The target is the addiction module toxin RelE from Mucilaginibacter: MYRLVVLKSAAEDIKESAKWYEEQKEGLGKRFKSQVLHKLNNVQRNPLLYAVKFSEQFRFAQVDVFPFLIVFEIVGDEVRVNSVFHTSRNPSRF

The starting binder is an antibody Fv, with heavy and light chains each numbered sequentially: VH: EVQLVESGGGLVQPGGSLRLSCAASGFTISDYEIHWVRQAPGKGLEWVASIEPSRGYTSYADSVKGRFTISADTSKNTAYLQMNSLRAEDTAVYYCARELDFRGLRRTSPYSETLDYWGQGTLVTVSS VL: DIQMTQSPSSLSASVGDRVTITCRASQSIFDFLAWYQQKPGKAPKLLIYSASRLESGVPSRFSGSRSGTDFTLTISSLQPEDFATYYCQQEWDDDFTFGQGTKVEIK

Backbone model:
């Protein structure tokens, strides 16, 4: 079973996006974080379902409902989450 | 050296109002999120409200929405909690606390929504 | 919403004892859990964040661990200054949820 690690860059992404959503509508930031948490659980359970997409290293998982991608890599027994960013951004930059 | 000092607590009748202050020293409050957490006598901890002073972003517990207002004056390095329409169940020690800012430690700190420094608390008693 | 169930509500122990306190989350929150210590008449003090990372200045006799949704605070050899109430807190949602507390009393 993989250990899930949210790196500082991804943590910043999650917090800032949740605050932005909460500013738009009360409770929306909490819903965003709930969907991120749900997808992180799916990734942790079965990270190999998500194909390598960039630099022979990074995999992407789509956050449900919200237009965001979770970018992660598998390092040993760890799933390391590197970023969470809006799908309208250029994914090749992450 | 990092300190938070609450003031403004006291005895107030139901339906009354009270304003709490949280004076910060040893850090700049606009760089952090500031929280109010309360503790009824003999009970556990209950989060009340938060503010990010740099953006003016605020959040409230359901139990206080519409009655309490959190604010900050960055020129005085002080956060405030305006409490209106007070009820007996609002009786508690009110603590202000600083949220750990992982952005200042971003290369070494993991994600965390934790309160790393707390004030001494100020007692609010709502009684007829 | 994430609920935190803390156990036991109280325990009695002697200086030198190994003490274990448990907090259970209602859903998976990975390592997003903090532990606080509160002495009578004092504010809470952060002990551990991210389930197992000691806050600066916290003695090494304190440790935190996770197994699934179960989190454990351990004091390897209880000292006189450790008699206090301990709270867990989930770190994921910004509306902060605390456990109900565990009071550690002198036997």
């Amino acid at each position: 079973m993989y250990r899930l690690v949210v790196l500082k860059s991804a943590a910043e992404d999650i917090k800032e996006s949740a605050k932005w959503y909460e500013e738009q509508k009360e409770g929306l930031g909490k819903r965003f974080k709930s969907q991120v948490l749900h997808k992180l659980n799916n990734v942790q359970r079965n990270p190999l379902l998500y194909a390598v997409k960039f630099s022979e290293q990074f995999r992407f998982a789509q956050v449900d409902v919200f237009p965001f991608l979770i970018v992660f890599e598998i390092v040993g027994d760890e799933v390391r989450v590197n970023s969470v960013f809006h799908t309208s951004r250029n994914p090749s930059r992450f | 050296e990092v300190q938070l000092v609450e003031s403004g607590g006291g005895l107030v009748q139901p339906g009354g109002s009270l304003r709490l202050s949280c004076a910060a020293s040893g850090f700049t409050i606009s760089d952090y999120e500031i929280h109010w957490v309360r503790q009824a006598p003999g009970k556990g901890l209950e989060w009340v409200a938060s503010i990010e002073p740099s953006r003016g972003y605020t959040s409230y517990a359901d139990s206080v929405k519409g009655r309490f207002t959190i604010s900050a004056d960055t020129s005085k390095n002080t956060a405030y909690l305006q409490m209106n329409s007070l009820r007996a169940e609002d009786t508690a020690v009110y603590y202000c606390a600083r949220e750990l800012d992982f952005r200042g430690l971003r290369r070494t700190s993991p994600y965390s929504e934790t309160l790393d420094y707390w004030g001494q608390g100020t007692l609010v008693t709502v009684s007829s | 919403d994430i609920q935190m169930t803390q156990s036991p509500s109280s325990l009695s122990a002697s200086v030198g004892d190994r003490v274990t306190i448990t907090c259970r989350a209602s859903q998976s929150i990975f390592d997003f859990l903090a532990w606080y210590q509160q002495k009578p008449g004092k504010a809470p003090k952060l002990l551990i964040y991210s389930a197992s990372r000691l806050e600066s200045g916290v003695p090494s006799r304190f440790s935190g661990s996770r197994s699934g949704t179960d989190f454990t605070l351990t004091i390897s050899s209880l000292q006189p200054e450790d008699f206090a109430t301990y709270y867990c807190q989930q770190e994921w949602d910004d509306d902060f949820t605390f456990g109900q507390g565990t009071k550690v009393e002198i036997k």

The site spans a target strand (R3 to V6) and neighboring helices, which display charged residues such as K15, K19, K30 and K33 and hydrophobic ones such as I14, L37 and L40. All structures and shifts in binding are computed predictions, unconfirmed by measurement.

## Variant 1

Heavy F102 rests against target A11, E12 and K15, heavy S109 grazes K8, light D95 pairs with K30, and heavy G56 has no steady contact. What does heavy G56S + F102S + S109E + light D95P do?

This variant is expected to be a stronger binder and becomes the parent sequence. Heavy S102 and E109 form backbone hydrogen bonds with target K8, and heavy R107 with S9. Better seating of heavy CDR3 may outweigh the lost packing and salt bridges, though no single change can be credited.

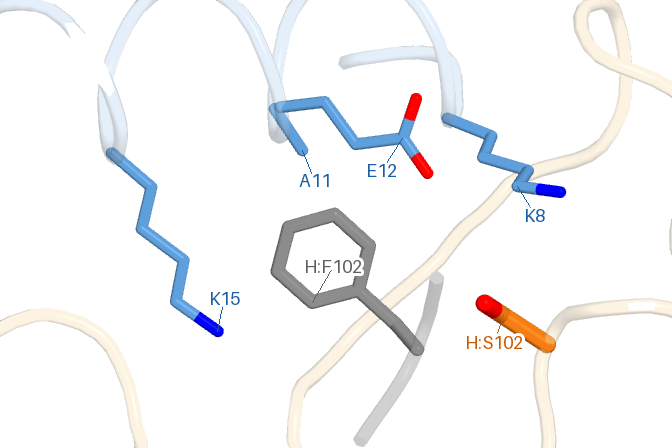
Heavy F102S beside target K8, A11, E12 and K15, with the old side chain gray, the new one orange and target residues blue. Here and below, any dashes link polar atoms that lie close in one sampled model; the text follows the consensus of the predictions, so the two can differ.

## Variant 2

Heavy R55 bridges target E16 and E23, heavy T108 hydrogen-bonds to R80, light F30 covers L4, V6, L37 and L40, and light F32 meets V6 and A11. How does heavy R55Y + T108I + light F30G + F32Y fare?

A weaker binder is expected. The pose shifts, heavy Y55 settles against target E12, and light G30 merely brushes Q44. Losing both a charge partner and a hydrophobic cover probably outweighs the new contacts.

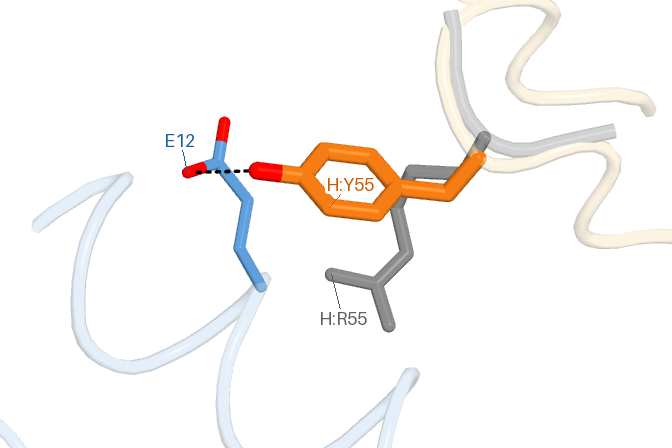
Heavy R55Y near target E12, with the old binder overlaid on the new pose.

## Variant 3

Heavy E33 forms salt bridges with target K15 and K19, while heavy E109 bonds to K8 backbone to backbone. What follows from heavy E33Q + E109M?

The result is expected to be a much weaker binder. Heavy M109 keeps the backbone bond, but Q33 hardly reaches target K19. A neutral amide cannot form salt bridges, the likeliest cost here.

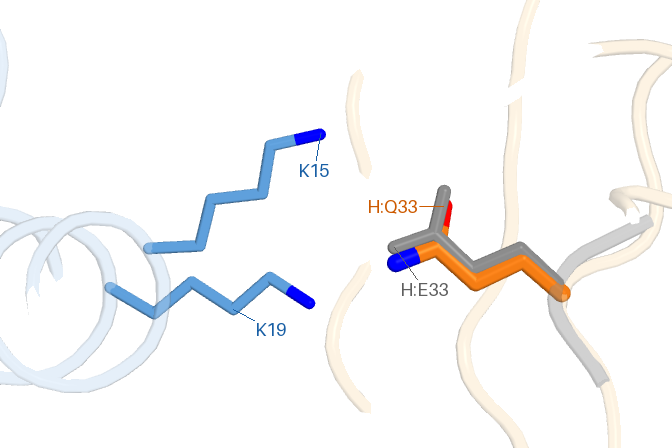
Heavy E33Q with target K15 and K19.

## Variant 4

Heavy L105 makes a backbone hydrogen bond to target K8, and light D31 pairs with R3. How does heavy L105F + light D31G compare?

It is expected to bind far more weakly. Heavy F105 leans on target K8 without the hydrogen bond, and light G31 has no steady contact. Packing alone may be poor compensation for the lost polar links.

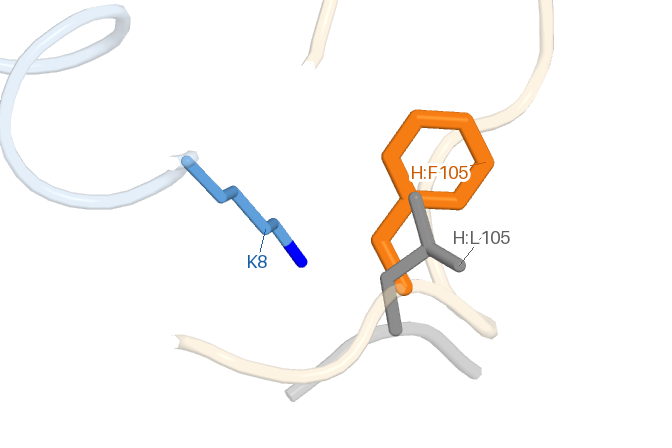
Heavy L105F with target K8.

## Variant 5

Heavy S102 has a backbone hydrogen bond to target K8, which heavy R103 only skims. What happens with heavy S102F + R103Y?

Expect a much weaker binder. Heavy F102 keeps the bond and lies against target K8 and E12, while Y103 finds no steady partner. Elsewhere, heavy R55 loses target E23 and heavy E99 loses K15, so the rings may disturb nearby charge pairs.

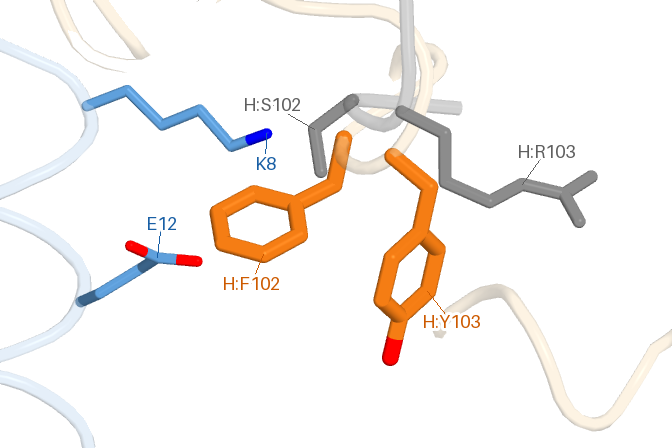
Heavy S102F + R103Y with target K8 and E12.

## Variant 6

Heavy R107 makes backbone hydrogen bonds with target K8 and S9, and heavy T108 with R80. Where does heavy R107H + T108Q lead?

It leads to what is expected to be a weaker binder. Heavy H107 retains only packing on target S9, and Q108 grazes L7, R80 and N82. The loop probably sits less snugly without those bonds.

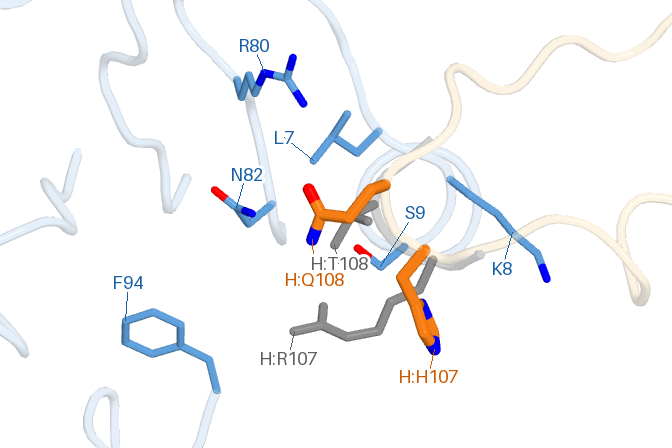
Heavy R107H + T108Q with target L7, K8, S9, R80, N82 and F94.

## Variant 7

Light D93 bridges target K30 and K33, and heavy L105 bonds to K8. What is the effect of heavy L105P + light D93T?

Predicted binding is much weaker. Heavy P105 loses contact and light T93 scarcely touches target K33. Proline may reshape the loop, while threonine offers the lysines no charge.

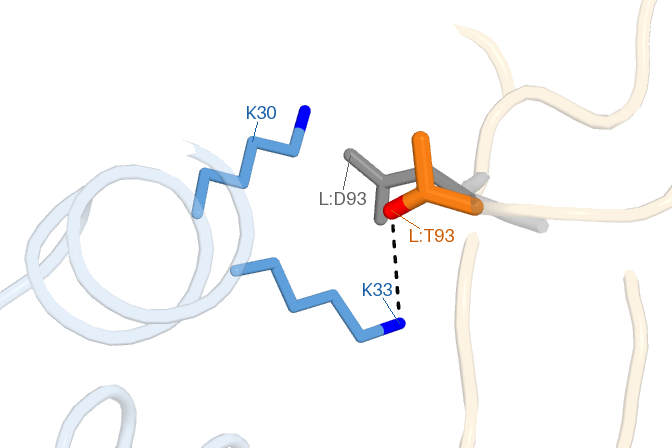
Light D93T with target K30 and K33.

## Variant 8

Light Q27 brushes target L37, near light D93's salt bridges to K30 and K33. How does light Q27F + D93Y perform?

This pair is expected to give a weaker binder. Light F27 just reaches target S34, and Y93 rests on K30. A ring can lie along a lysine but cannot balance its charge, which may explain the decline.

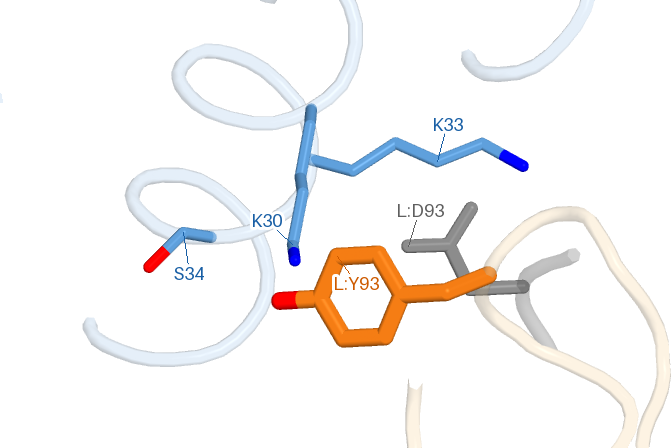
Light D93Y with target K30, K33 and S34.

## Variant 9

Heavy E109 holds target K8 through the backbone, and light D93 pairs with K30 and K33. What about heavy E109G + light D93M?

The variant is expected to be a weaker binder. Heavy G109 preserves the backbone bond, and light M93 packs against both lysines without salt bridges. Charge seems to matter more than bulk at light 93.

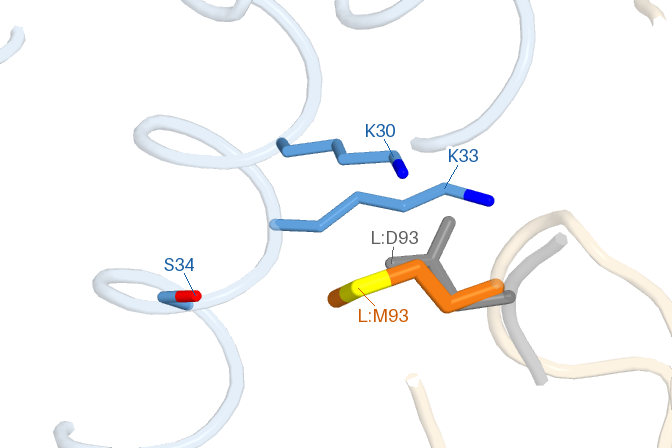
Light D93M with target K30, K33 and S34.

## Variant 10

Heavy E113 forms a salt bridge with target K15, whereas heavy L100 has no steady contact. What comes of heavy L100M + E113P?

A stronger binder is expected, and both changes enter the parent sequence. Neither new residue steadily touches the target. Heavy S102 gains a hydrogen bond to target E12 and heavy Y57 packs against E23, while heavy R107 releases S9. These contacts do not clearly explain the gain, although proline may steady the loop.

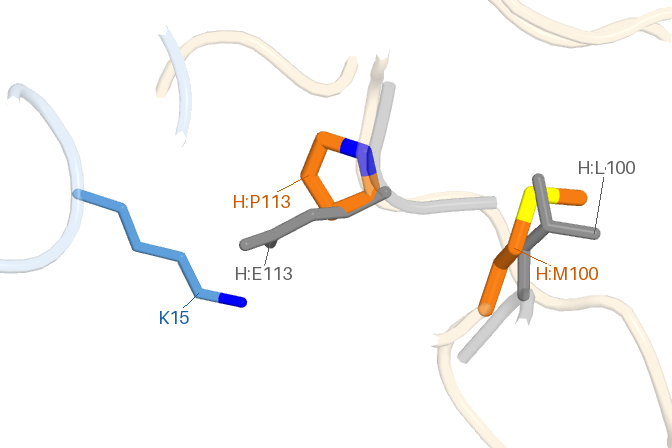
Heavy L100M + E113P with target K15.

## Variant 11

Heavy E33 pairs with target K15 and K19, and heavy R55 with E16 and E23. How does the charge-preserving heavy E33D + R55K do?

It is expected to be a far weaker binder. Heavy D33 keeps only target K15, and heavy K55 only E16. Aspartate is shorter and lysine lacks arginine's broad tip, so reach and shape probably matter alongside charge.

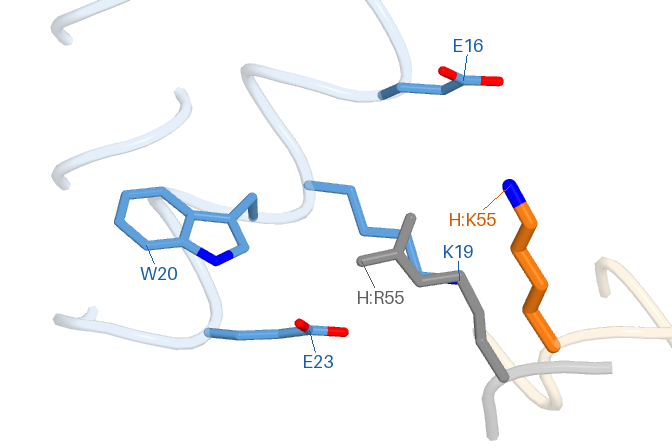
Heavy R55K with target E16, K19, W20 and E23.

## Variant 12

Heavy E109 bonds to target K8, heavy Y111 lies against K8 and A11, heavy T108 grazes L7, and light S28 skims L37 and N41. What results from heavy T108S + E109P + Y111F + light S28G?

Much weaker binding is predicted. Heavy P109 loses contact, and the other new residues touch only lightly. Proline lacks a backbone NH, which may be why it loses a bond that methionine and glycine kept.

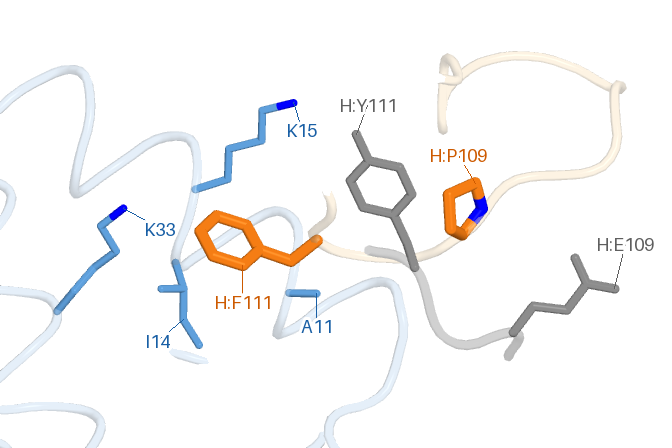
Heavy E109P + Y111F near target A11, I14, K15 and K33, with the old binder overlaid on the new pose.

## Variant 13

Heavy R103 brushes target K8, and light D93 bridges K30 and K33. How does heavy R103Y + light D93R turn out?

The expectation is a much weaker binder. The pose shifts, heavy Y103 meets target K15, and light R93 moves toward S34, L37 and H38. Repulsion between the arginine and the lysines is a plausible cause.

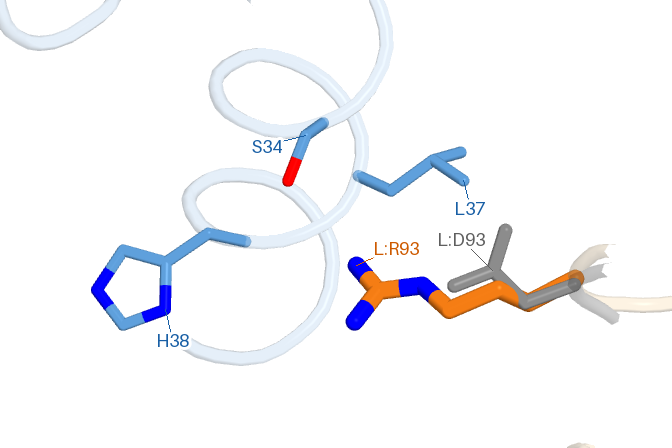
Light D93R near target S34, L37 and H38, with the old binder overlaid on the new pose.

## Variant 14

Heavy R55 bridges target E16 and E23, heavy P110 touches V5, light F30 covers L4, L37 and L40, and light D94 pairs with K30. What does heavy R55Y + P110L + light F30L + D94Y bring?

This combination is expected to be a much weaker binder. Both leucines preserve the packing, but heavy Y55 has no steady contact and light Y94 only grazes target K15 and K30. The missing salt bridges are the likelier cause.

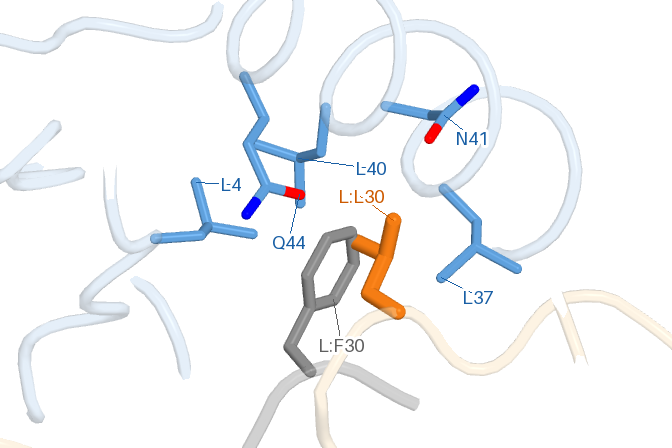
Light F30L with target L4, L37, L40, N41 and Q44.

## Variant 15

Heavy R106 skims target K8, and light D31 forms a salt bridge with R3. What happens with heavy R106P + light D31N?

The variant is expected to be a stronger binder and becomes the parent sequence. Light N31 packs against target V5 and V6 and hydrogen-bonds to the V6 backbone, plausibly because an amide suits an exposed strand edge. Heavy P106 still only skims target K8, but may help by shaping the loop, as heavy T108 regains R80 and heavy P110 reaches L7.

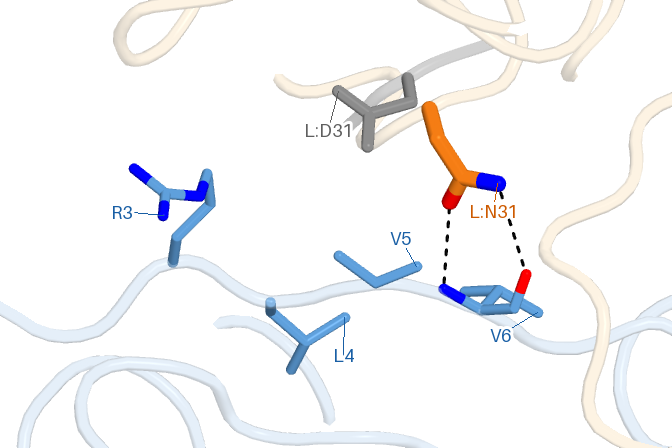
Light D31N with target R3, L4, V5 and V6.

## Variant 16

Heavy E33 bridges target K15 and K19, heavy L105 bonds to K8, heavy P110 rests on V5 and L7, and light D94 pairs with K30. How does heavy E33W + L105D + P110E + light D94E compare?

A far weaker binder is expected. Heavy E110 gains a salt bridge to target R3, but heavy W33 hardly touches K15, heavy D105 loses contact, and light E94 keeps only a backbone bond to K30. Those losses probably outweigh the gain.

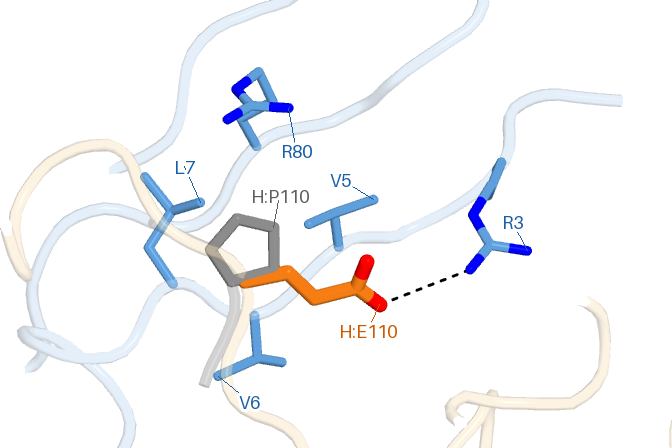
Heavy P110E with target R3, V5, V6, L7 and R80.

## What the target wants

The best design is variant 15, expected to be a much stronger binder than the start: VH: EVQLVESGGGLVQPGGSLRLSCAASGFTISDYEIHWVRQAPGKGLEWVASIEPSRSYTSYADSVKGRFTISADTSKNTAYLQMNSLRAEDTAVYYCAREMDSRGLPRTEPYSPTLDYWGQGTLVTVSS VL: DIQMTQSPSSLSASVGDRVTITCRASQSIFNFLAWYQQKPGKAPKLLIYSASRLESGVPSRFSGSRSGTDFTLTISSLQPEDFATYYCQQEWDDPFTFGQGTKVEIK

It carries heavy G56S + L100M + F102S + R106P + S109E + E113P and light D31N + D95P.

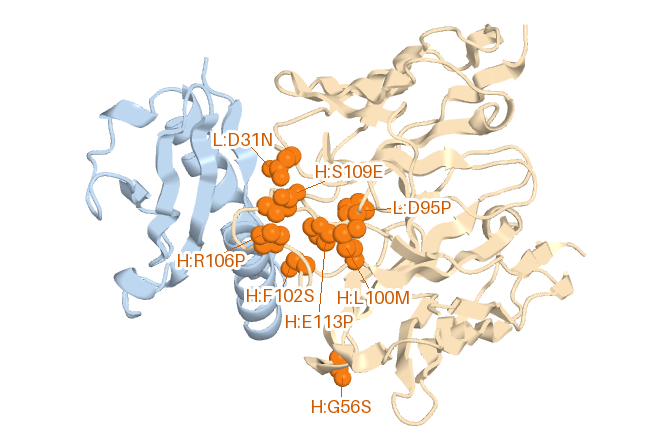
The final complex, with the target pale blue, the binder pale orange and side chains that differ from the start as orange spheres.

The predictions favor well-placed charges: heavy E33, E52 and E99 around target K15 and K19, heavy R55 between E16 and E23, and light D93 and D94 facing K30 and K33. They also favor hydrophobic cover from light F30 and W92 over target L4, I14, L37 and L40, an amide at light 31 beside V6, and a heavy CDR3 whose S102, L105 and E109 make backbone hydrogen bonds with K8.

They disfavor replacing heavy E33, R55 or L105, removing the acid at light 93, and putting proline at heavy 109. Prolines at heavy 106 and 113 and light 95, by contrast, accompany predicted gains. Because changes always come in groups, each position's role remains an inference.